# Designing an Antibody Fv Against a DUF5082 Domain-Containing Protein

The target is the DUF5082 domain-containing protein from Ligilactobacillus, of which the sequence here may be a single domain.

Target sequence: MDREKIAAHARGQNMRTQALQKQSAARDLSGKQIAIEHKIERLEKALSSLSKDLNHANTWKNELLKLKTKGTRGFHGSRRNKANDNVDQTIDKLNSWLDAHKENKEVMTKKLRELQDQSQNMHSKVLALNNEATVLFSSAAYFLNM

Starting antibody Fv, with each chain numbered sequentially: VH: QVQLQQSGAELVRPGTSVKISCKASGYFLIYRPIGWVKQRPGHGLEWIGDIALLSGTANYNEKFKGKATLTADTSSSTAYMQLSSLTSEDSAVYFCATGNFYLSYWGQGTTLTVSS VL: DIQMTQSSSSFSVSLGDRTTITCKASEDIFQGLAWFQQKPGNAPRLLISGASYLRTGVPSRFSGSGSGKDYTLSITSLQTEDVATYYCQQYYSRPITFGGGTKLEIK

Computed backbone of the complex, before any changes:
């Protein structure tokens, strides 16, 4: 019986087991990364919709400001004051909406960057785990053939 | 609405250079790299490289180092690809597309013809 | 570089049939695989990422599966609008690489 061959075989089997464990961890992490990428896609669609809504709201605000200017030319006295007050109240509500949704856009953008960073970090770890497994398989093959 | 708008078709002579543009519209696209892909009949799709719009940091497929130079103008949200020392092998449709990994949003393509 | 092989360059398929398109990687890509549809004169359209995750807005008759080196795209109940060239793309390792494409044609 060759004790050196028995020890080498045991070392090779341990290295193979470690390599398989690293591949399994990489596969699991790749699945989690893919799930994060789906969240990114949904958030990107939400951000696109929010940006469109902000643009529409700004356009409407500009139209209201034009109506206030035109109304001034055609109205006098208390009727003019009442019309201007109504437009001013609407503009105030619209500005509050715009401010809140600009804040929402900033929060969503920060979340998007966090998810993108998570995905890139997960991907780097998947590559590292698989490279380590490849090295371990090569080493295991050496010891298993001694 | 997310859009990548590329510059128009180019007809150029061998040995010259050409610069293709890709303008991104959509708030979040400034935070995604813009990749470039070559498509020729019989050669399928080849990834050339990508560029981050905010930092101007480019990554290249080794096959295209020396052929392609990627730049970005952050203020206009526009990526550029310059192809140098043109030959008939560079005649292709070139796409820009966004994505760190898989390419989610694509431009309409720019046809380059290199002819004597 | 990881080579992606689509062994069939074209299929002739009857409307309403199920069809599958295969893609083989030269090494394990751990489900880092996307499928694209491209019609003449258009850019590719992303259908599936992560080998099996159907993208929003893609009809449910499309599905993907596979692991390791071997991946498939399935279309149940083929429609006229599904006539296109289909590409796989691996994104496990840089440079990202594409299969040669599989064109679906109607019998």
């Amino acid at each position: 019986m060759d004790r050196e061959k028995i020890a080498a075989h045991a070392r090779g089997q341990n290295m193979r087991t470690q390599a398989l464990q690293k591949q399994s961890a990489a596969r699991d992490l790749s699945g989690k990364q893919i799930a994060i990428e789906h969240k990114i896609e949904r958030l990107e669609k939400a951000l696109s919709s929010l940006s469109k809504d902000l643009n529409h709201a700004n356009t409407w605000k500009n139209e209201l400001l034009k109506l206030k200017t035109k109304g001034t030319r055609g109205f006098h006295g208390s009727r003019r004051n009442k019309a201007n007050d109504n437009v001013d109240q609407t503009i105030d509500k619209l500005n509050s909406w715009l401010d809140a949704h600009k804040e929402n856009k900033e929060v969503m953008t920060k979340k998007l960057r966090e998810l993108q960073d998570q995905s890139q970090n997960m991907h780097s770890k998947v590559l590292a785990l698989n490279n380590e497994a490849t090295v371990l398989f090569s080493s295991a093959a050496y010891f298993l053939n001694m | 609405q997310v859009q990548l708008q590329q510059s128009g078709a180019e007809l150029v002579r061998p040995g010259t250079s050409v610069k293709i543009s890709c303008k991104a519209s959509g708030y979040f696209l400034i935070y995604r790299p813009i990749g470039w892909v070559k498509q020729r009949p019989g050669h399928g799709l080849e990834w050339i490289g990508d560029i981050a719009l905010l930092s101007g940091t480019a990554n290249y497929n080794e096959k295209f180092k020396g052929k392609a130079t990627l730049t970005a103008d952050t203020s206009s949200s526009t990526a550029y690809m310059q192809l140098s020392s043109l030959t008939s092998e560079d005649s292709a449709v070139y796409f820009c597309a966004t994505g760190n990994f898989y390419l989610s949003y694509w431009g309409q393509g720019t046809t380059l013809t290199v002819s004597s | 570089d990881i080579q992606m092989t689509q062994s069939s360059s074209s299929f002739s398929v009857s409307l309403g049939d199920r069809t599958t398109i295969t893609c083989k990687a030269s090494e394990d890509i751990f489900q880092g695989l996307a499928w694209f549809q491209q019609k003449p004169g258009n850019a590719p359209r992303l259908l599936i990422s992560g080998a099996s995750y159907l993208r929003t807005g893609v009809p449910s008759r499309f599905s993907g599966s596979g692991s390791g080196k071997d991946y498939t795209l399935s279309i149940t109940s083929l429609q006229t609008e599904d006539v296109a060239t289909y590409y796989c793309q691996q994104y496990y390792s840089r440079p990202i690489t594409f299969g040669g494409g599989t064109k679906l044609e109607i019998k």

Every structure and binding outcome described here is a computer prediction; nothing has been measured in a laboratory.

## The CDR-L2 edge and the CDR-H3 loop

Problem: Light Thr56 sits in CDR-L2. What happens if this small side chain becomes a longer, polar glutamine, T56Q?

Solution: The T56Q candidate is predicted to bind worse, so the starting design remains the working design. Light Thr56 packs against the target's Lys45, whereas the model with Gln56 offers no reliable placement on the target. The contacts alone don't explain why so modest a replacement costs so much.

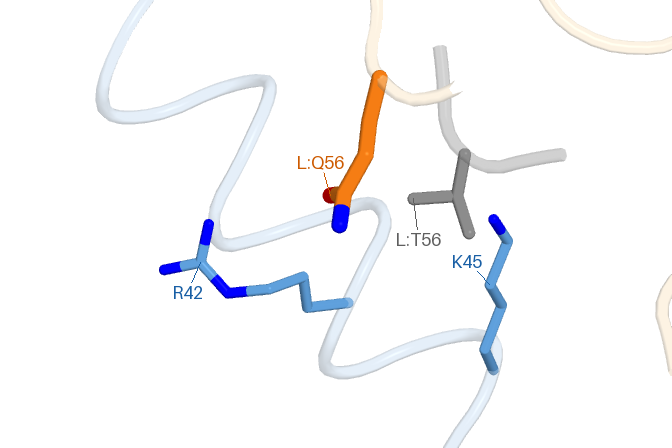
Light T56Q near target Arg42 and Lys45, with the old side chain in gray, the new one in orange and the target's residues in blue. Only one of the repeated predictions is pictured each time, with dashes for its possible hydrogen bonds; only those that persist from model to model count as bonds in the text.

Problem: Heavy Phe101 lies in CDR-H3. Can a small, polar asparagine take its place, as in F101N?

Solution: F101N is expected to reduce affinity, and it is not carried forward. Heavy Phe101 packs on the target's Glu37, Ser119, Gln120 and His123. With Asn101, the model can't settle on a trustworthy binding arrangement. Asparagine has no aromatic ring, so it probably can't replace that broad packing.

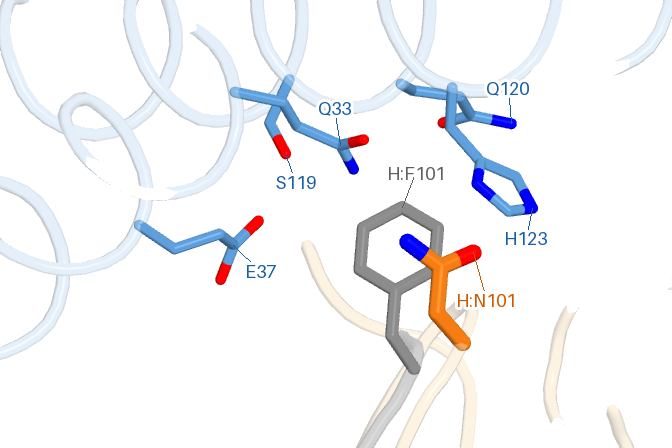
Heavy F101N beside target Gln33, Glu37, Ser119, Gln120 and His123.

Problem: Does threonine, which carries a methyl group as well as a hydroxyl, do the job at the same position? The replacement is F101T.

Solution: This candidate, too, is predicted to bind worse, and heavy Phe101 stays. The same four target contacts are at stake, and again no dependable pose emerges. Threonine is much smaller than phenylalanine, and the likely reason is the same loss of aromatic surface.

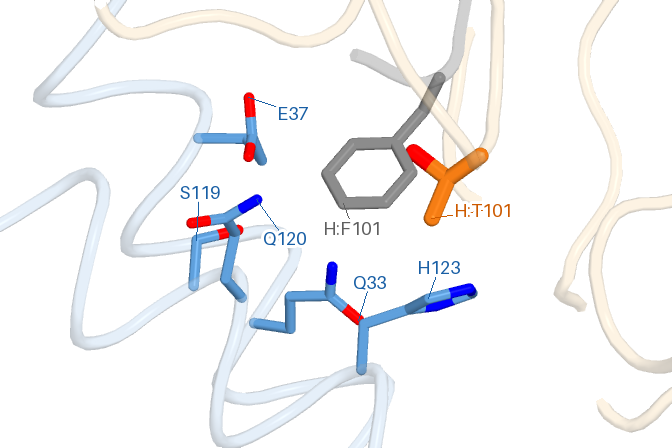
Heavy F101T beside target Gln33, Glu37, Ser119, Gln120 and His123.

## CDR-L3, with return visits to the heavy chain

Problem: Light Tyr91 is in CDR-L3. What does removing its hydroxyl do, in Y91F?

Solution: Y91F is predicted to bind better and becomes the working design. The contacts don't account for the gain: residue 91 makes only marginal contact with the target's His123 before and after. Elsewhere, heavy Phe28 loses its packing on Leu112, heavy Tyr102 its hydrogen bond to Glu37, and light Tyr92 its packing on Asn130.

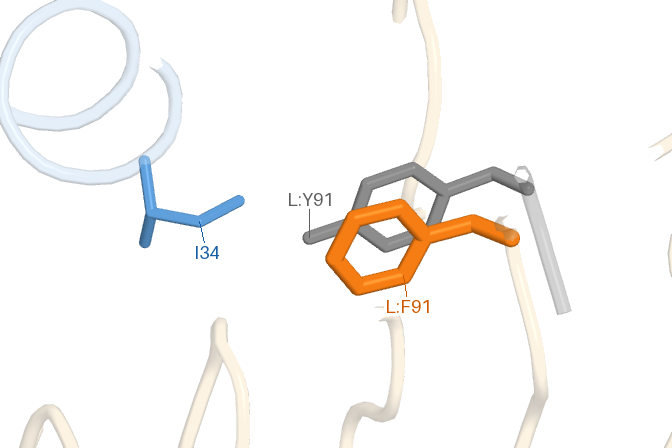
Light Y91F near target Ile34.

Problem: Heavy Phe28 belongs to CDR-H1. Would leucine, greasy but not aromatic, serve as well in F28L?

Solution: F28L is expected to reduce affinity, so the working design is unchanged. Heavy Phe28 packs on the target's Glu44 at this stage, and the leucine version yields no pose that can be trusted. Losing the flat aromatic ring may matter, though one contact is thin evidence.

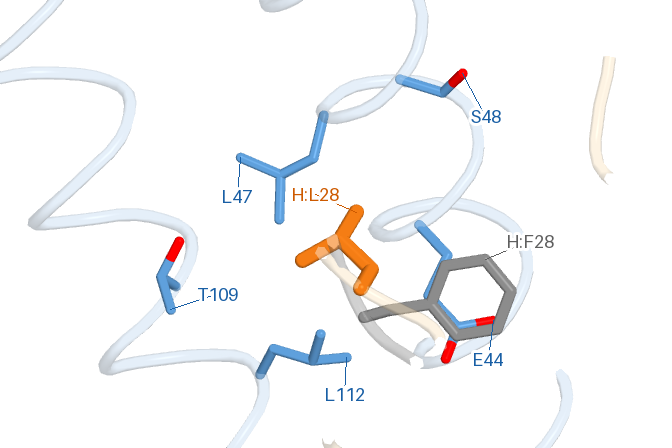
Heavy F28L near target Glu44, Leu47, Ser48, Thr109 and Leu112.

Problem: Back at heavy position 101, histidine keeps a ring but makes it smaller and more polar. How does F101H fare?

Solution: It is predicted to bind far worse and is dropped. Heavy Phe101 now packs on the target's Glu37, Gln120 and His123, and the histidine model gives no confident arrangement to compare. A plausible reading is that a ring alone is not enough here, and that a polar imidazole is a poor stand-in for phenyl.

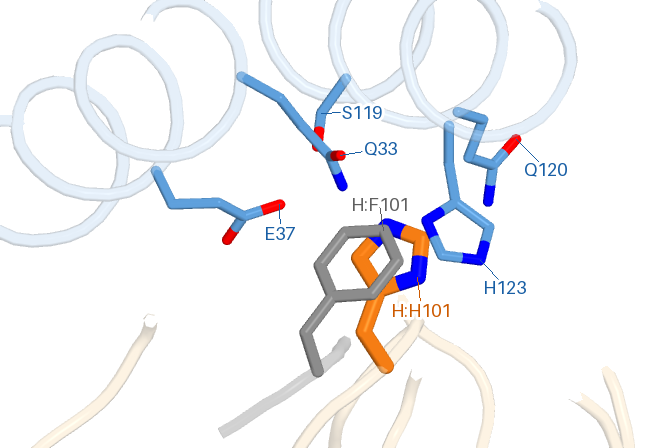
Heavy F101H beside target Gln33, Glu37, Ser119, Gln120 and His123.

Problem: Light Tyr92 is the neighbor of residue 91 in CDR-L3. What follows from removing its hydroxyl as well, in Y92F?

Solution: Y92F is predicted to bind far better, and it becomes the working design. Light Tyr92 packs on the target's Val126 and Leu127, and its side chain hydrogen-bonds to Asn130. Phe92 gives up that side-chain bond but packs on all three residues, while its backbone keeps a hydrogen bond to His123. The less polar ring probably suits the greasy Val126 and Leu127 better. Light Phe30 also gains packing on Ala26.

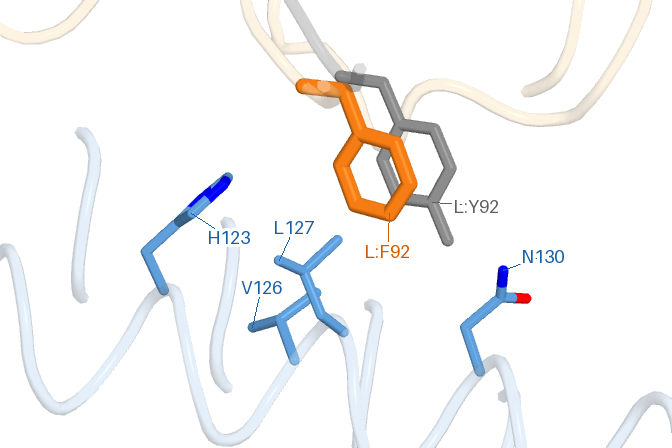
Light Y92F against target His123, Val126, Leu127 and Asn130.

## CDR-H3 and CDR-H1 along the target's helices

Problem: Heavy Asn100 is next to Phe101 in CDR-H3. What does a long, positively charged arginine do there, in N100R?

Solution: N100R is predicted to bind better and is carried forward. Heavy Asn100 only grazes the target's Gln120. Arg100 forms a salt bridge with Glu37, packs on Glu37 and Gln116, and uses its side chain to hydrogen-bond to the backbone of Gln116. Opposite charges meeting at Glu37 are the likely benefit. Nearby contacts shift too: heavy Tyr31 gains a backbone hydrogen bond to Gln116, while light Arg55 loses its packing on Glu41.

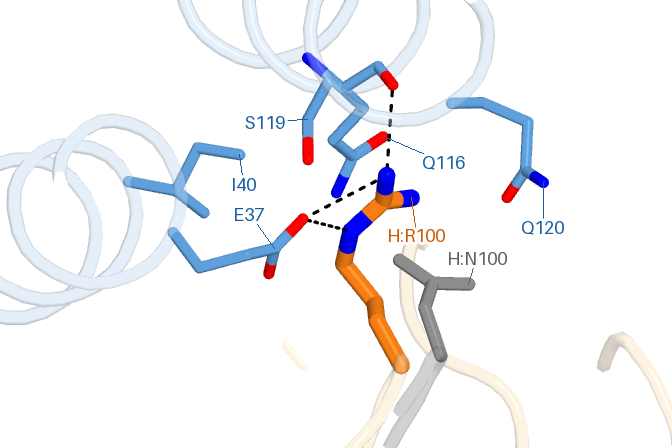
Heavy N100R near target Glu37, Ile40, Gln116, Ser119 and Gln120.

Problem: With three replacements now in the working design, does F101H in the heavy chain behave differently?

Solution: It is again predicted to bind far worse, and heavy Phe101 stays. This time the histidine is placed: it packs on the target's Glu37 and hydrogen-bonds to it, but Phe101's packing on His123 is gone. Heavy Tyr27 and Tyr31 also lose contacts. The new polar bond evidently doesn't make up for what is lost, which fits a preference for a larger, less polar ring.

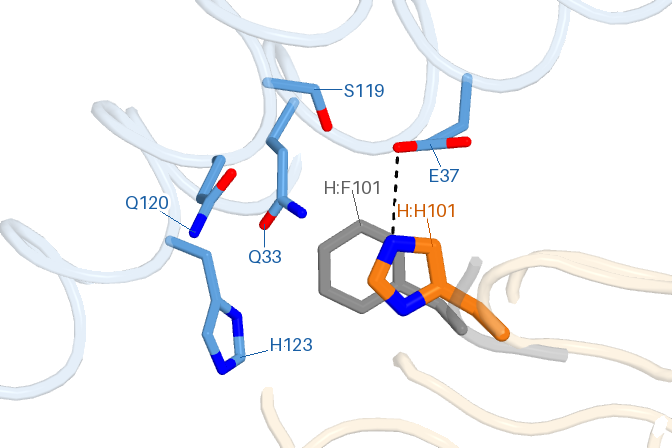
Heavy F101H, in the updated design, beside target Gln33, Glu37, Ser119, Gln120 and His123.

Problem: Heavy Arg32 in CDR-H1 carries a positive charge. Can lysine carry it instead, in R32K?

Solution: R32K is predicted to bind about as well as the working design, which is kept. Heavy Arg32 forms salt bridges with the target's Glu41 and Glu44; Lys32 keeps only the one to Glu44, and packs on that residue. Retaining the positive charge probably explains the small effect.

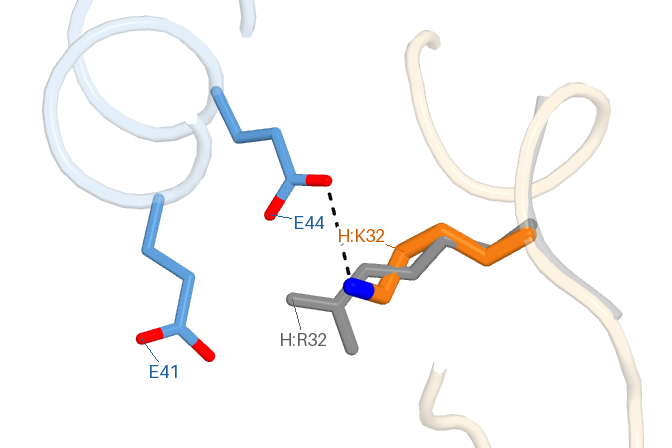
Heavy R32K facing target Glu41 and Glu44.

Problem: How much depends on the charge at heavy position 100? R100T swaps arginine for a short, neutral threonine.

Solution: R100T is expected to reduce affinity, and Arg100 is retained. The salt bridge to the target's Glu37 and both contacts with Gln116 disappear, leaving Thr100 packed on Gln120. Heavy Arg32 also loses its salt bridge with Glu41. Loss of the positive charge is the simplest explanation.

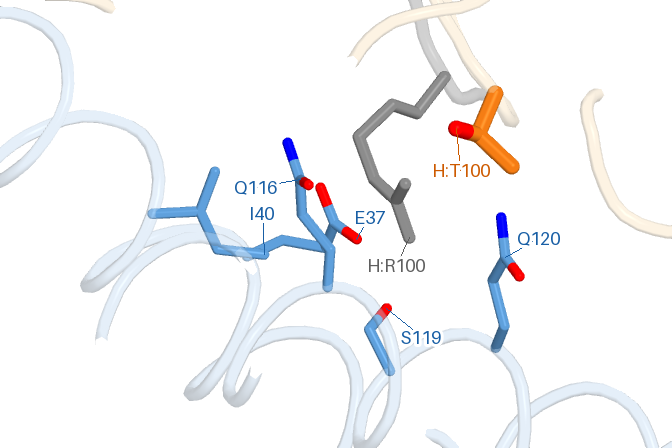
Heavy R100T near target Glu37, Ile40, Gln116, Ser119 and Gln120.

## Aromatic side chains across both chains

Problem: Light Phe91 could give way to methionine, which is flexible and greasy but has no ring. What does F91M do?

Solution: F91M is predicted to bind far worse and is set aside. Light Phe91 packs on the target's Ile34 in the working design, and Met91 holds no lasting contact with the target. Light Phe92 shifts as well, losing Asn130 and gaining His123. An aromatic ring seems to matter here, although one contact hardly explains so large a drop.

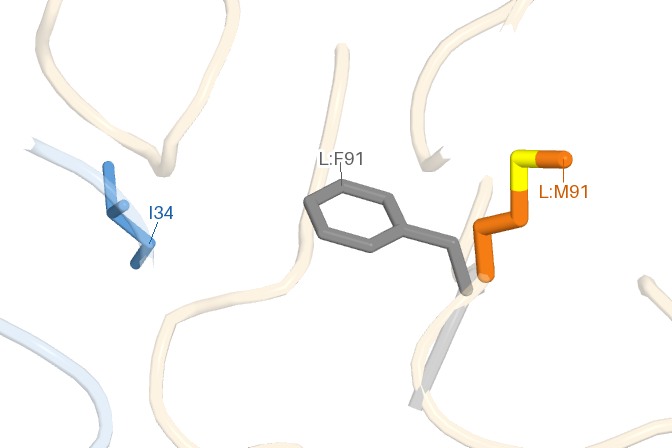
Light F91M near target Ile34.

Problem: Does light position 92 need a ring too, or only a greasy side chain? F92L tests leucine.

Solution: The F92L candidate is predicted to be on a par with the working design, which stays in place. Leu92 keeps the backbone hydrogen bond to the target's His123 and the packing on Leu127, but not the packing on Val126 or Asn130. Its nonpolar character probably suffices.

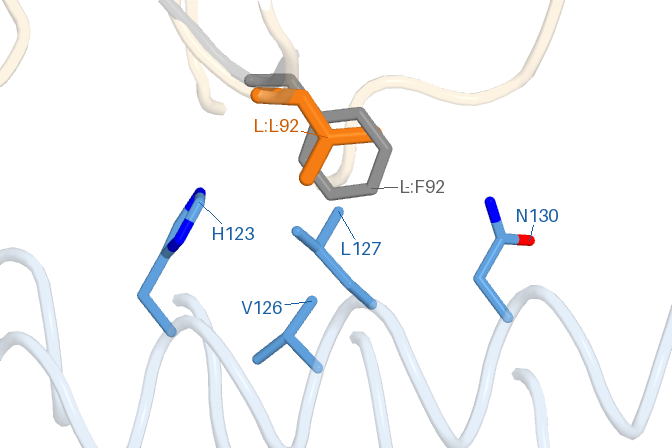
Light F92L against target His123, Val126, Leu127 and Asn130.

Problem: Heavy Tyr102 in CDR-H3 has a hydroxyl. Is it needed, or will Y102F do?

Solution: Little changes: Y102F is expected to leave affinity about the same, and it is not adopted. Heavy Tyr102 packs on the target's Glu41 and hydrogen-bonds to it. Phe102 loses that bond but packs on Glu37, His38 and Glu41, which may balance the loss.

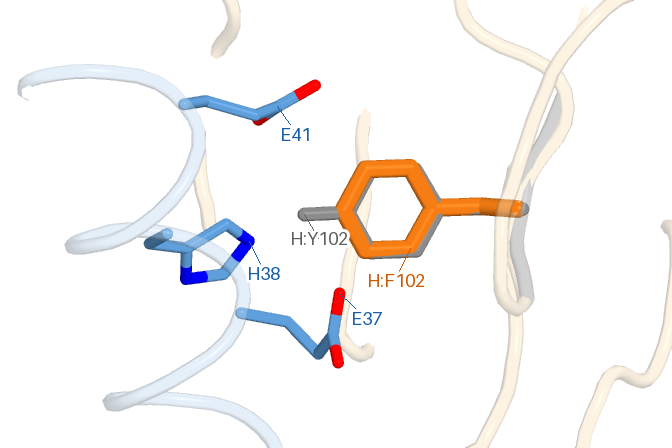
Heavy Y102F near target Glu37, His38 and Glu41.

Problem: Light Tyr53 in CDR-L2 raises the same question. What does Y53F change?

Solution: Y53F is predicted to bind about equally well, so the working design stands. Both versions pack on the target's His38. The ring makes that contact with or without the hydroxyl, which probably explains the tie.

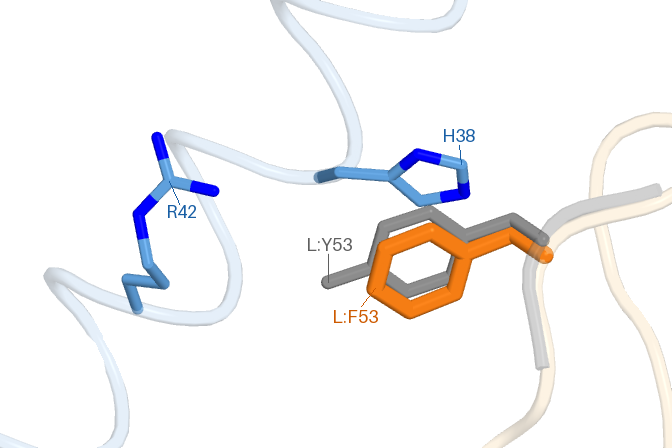
Light Y53F near target His38 and Arg42.

Problem: Could a large aromatic side chain replace the charge at heavy position 100, as in R100Y?

Solution: R100Y is predicted to bind worse, and Arg100 stays. Tyr100 packs on the target's Gln120 but has neither the salt bridge to Glu37 nor the contacts with Gln116. Heavy Tyr102 gains a hydrogen bond to Glu37, yet size and aromaticity don't appear to replace a positive charge.

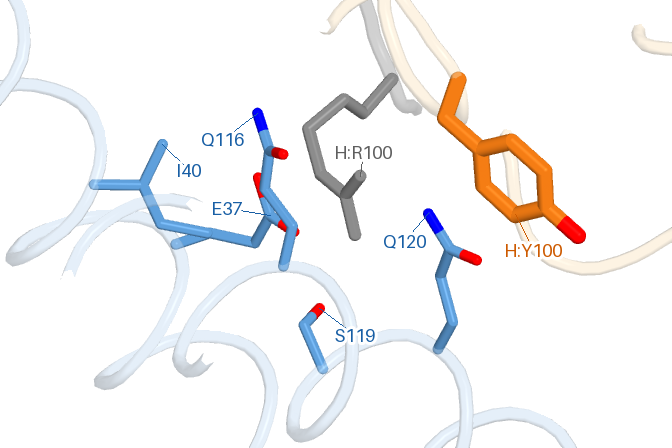
Heavy R100Y near target Glu37, Ile40, Gln116, Ser119 and Gln120.

Problem: At heavy position 101, tyrosine keeps the full six-membered ring and adds a hydroxyl. What does F101Y do?

Solution: F101Y is predicted to match the working design, without displacing it. Tyr101 keeps the packing on the target's Glu37 and His123 and adds a hydrogen bond to Gln120. The preserved ring likely accounts for the similar result; the extra bond brings no clear predicted gain.

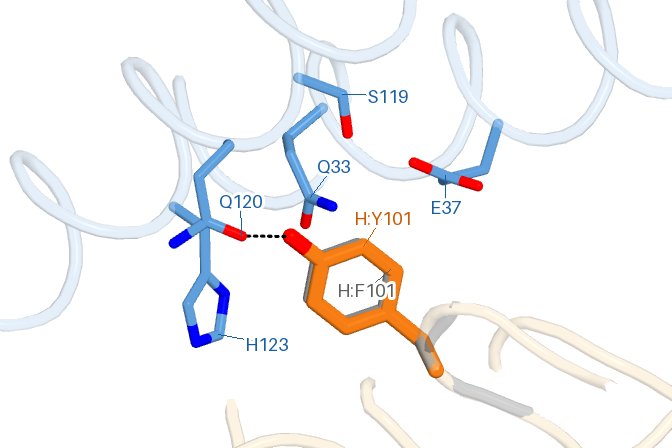
Heavy F101Y beside target Gln33, Glu37, Ser119, Gln120 and His123.

## The final design and what this target wants

The best design carries light Y91F, light Y92F and heavy N100R, and is predicted to bind far better than the start.

Final design: VH: QVQLQQSGAELVRPGTSVKISCKASGYFLIYRPIGWVKQRPGHGLEWIGDIALLSGTANYNEKFKGKATLTADTSSSTAYMQLSSLTSEDSAVYFCATGRFYLSYWGQGTTLTVSS VL: DIQMTQSSSSFSVSLGDRTTITCKASEDIFQGLAWFQQKPGNAPRLLISGASYLRTGVPSRFSGSGSGKDYTLSITSLQTEDVATYYCQQFFSRPITFGGGTKLEIK

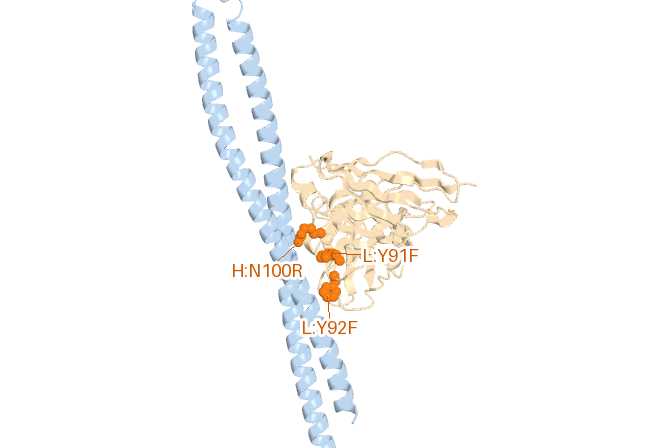
The whole final complex, with the target in pale blue, the binder in pale orange and the side chains that differ from the start as orange spheres.

The predictions favor a binder that lays aromatic rings and positive charges along the target's helices. At heavy position 101, they favor phenylalanine or tyrosine over asparagine, threonine and especially histidine. At heavy 100, arginine opposite the target's Glu37 does better than asparagine, threonine or tyrosine. At heavy 32, either arginine or lysine serves, facing Glu44 and, for arginine, Glu41.

In the light chain, position 92 wants a nonpolar side chain near Val126 and Leu127: phenylalanine and leucine come out level, and tyrosine well behind phenylalanine. Position 91 favors phenylalanine over tyrosine and strongly over methionine, for reasons the contacts only partly show. The hydroxyls of heavy Tyr102 and light Tyr53 look dispensable.

Two warnings are more tentative, since each rests on one candidate tried before the later improvements: avoid leucine at heavy 28 and glutamine at light 56. Other contact residues, such as heavy Tyr27 and Tyr31 and light Phe30 and Arg55, were never varied, so their importance remains open.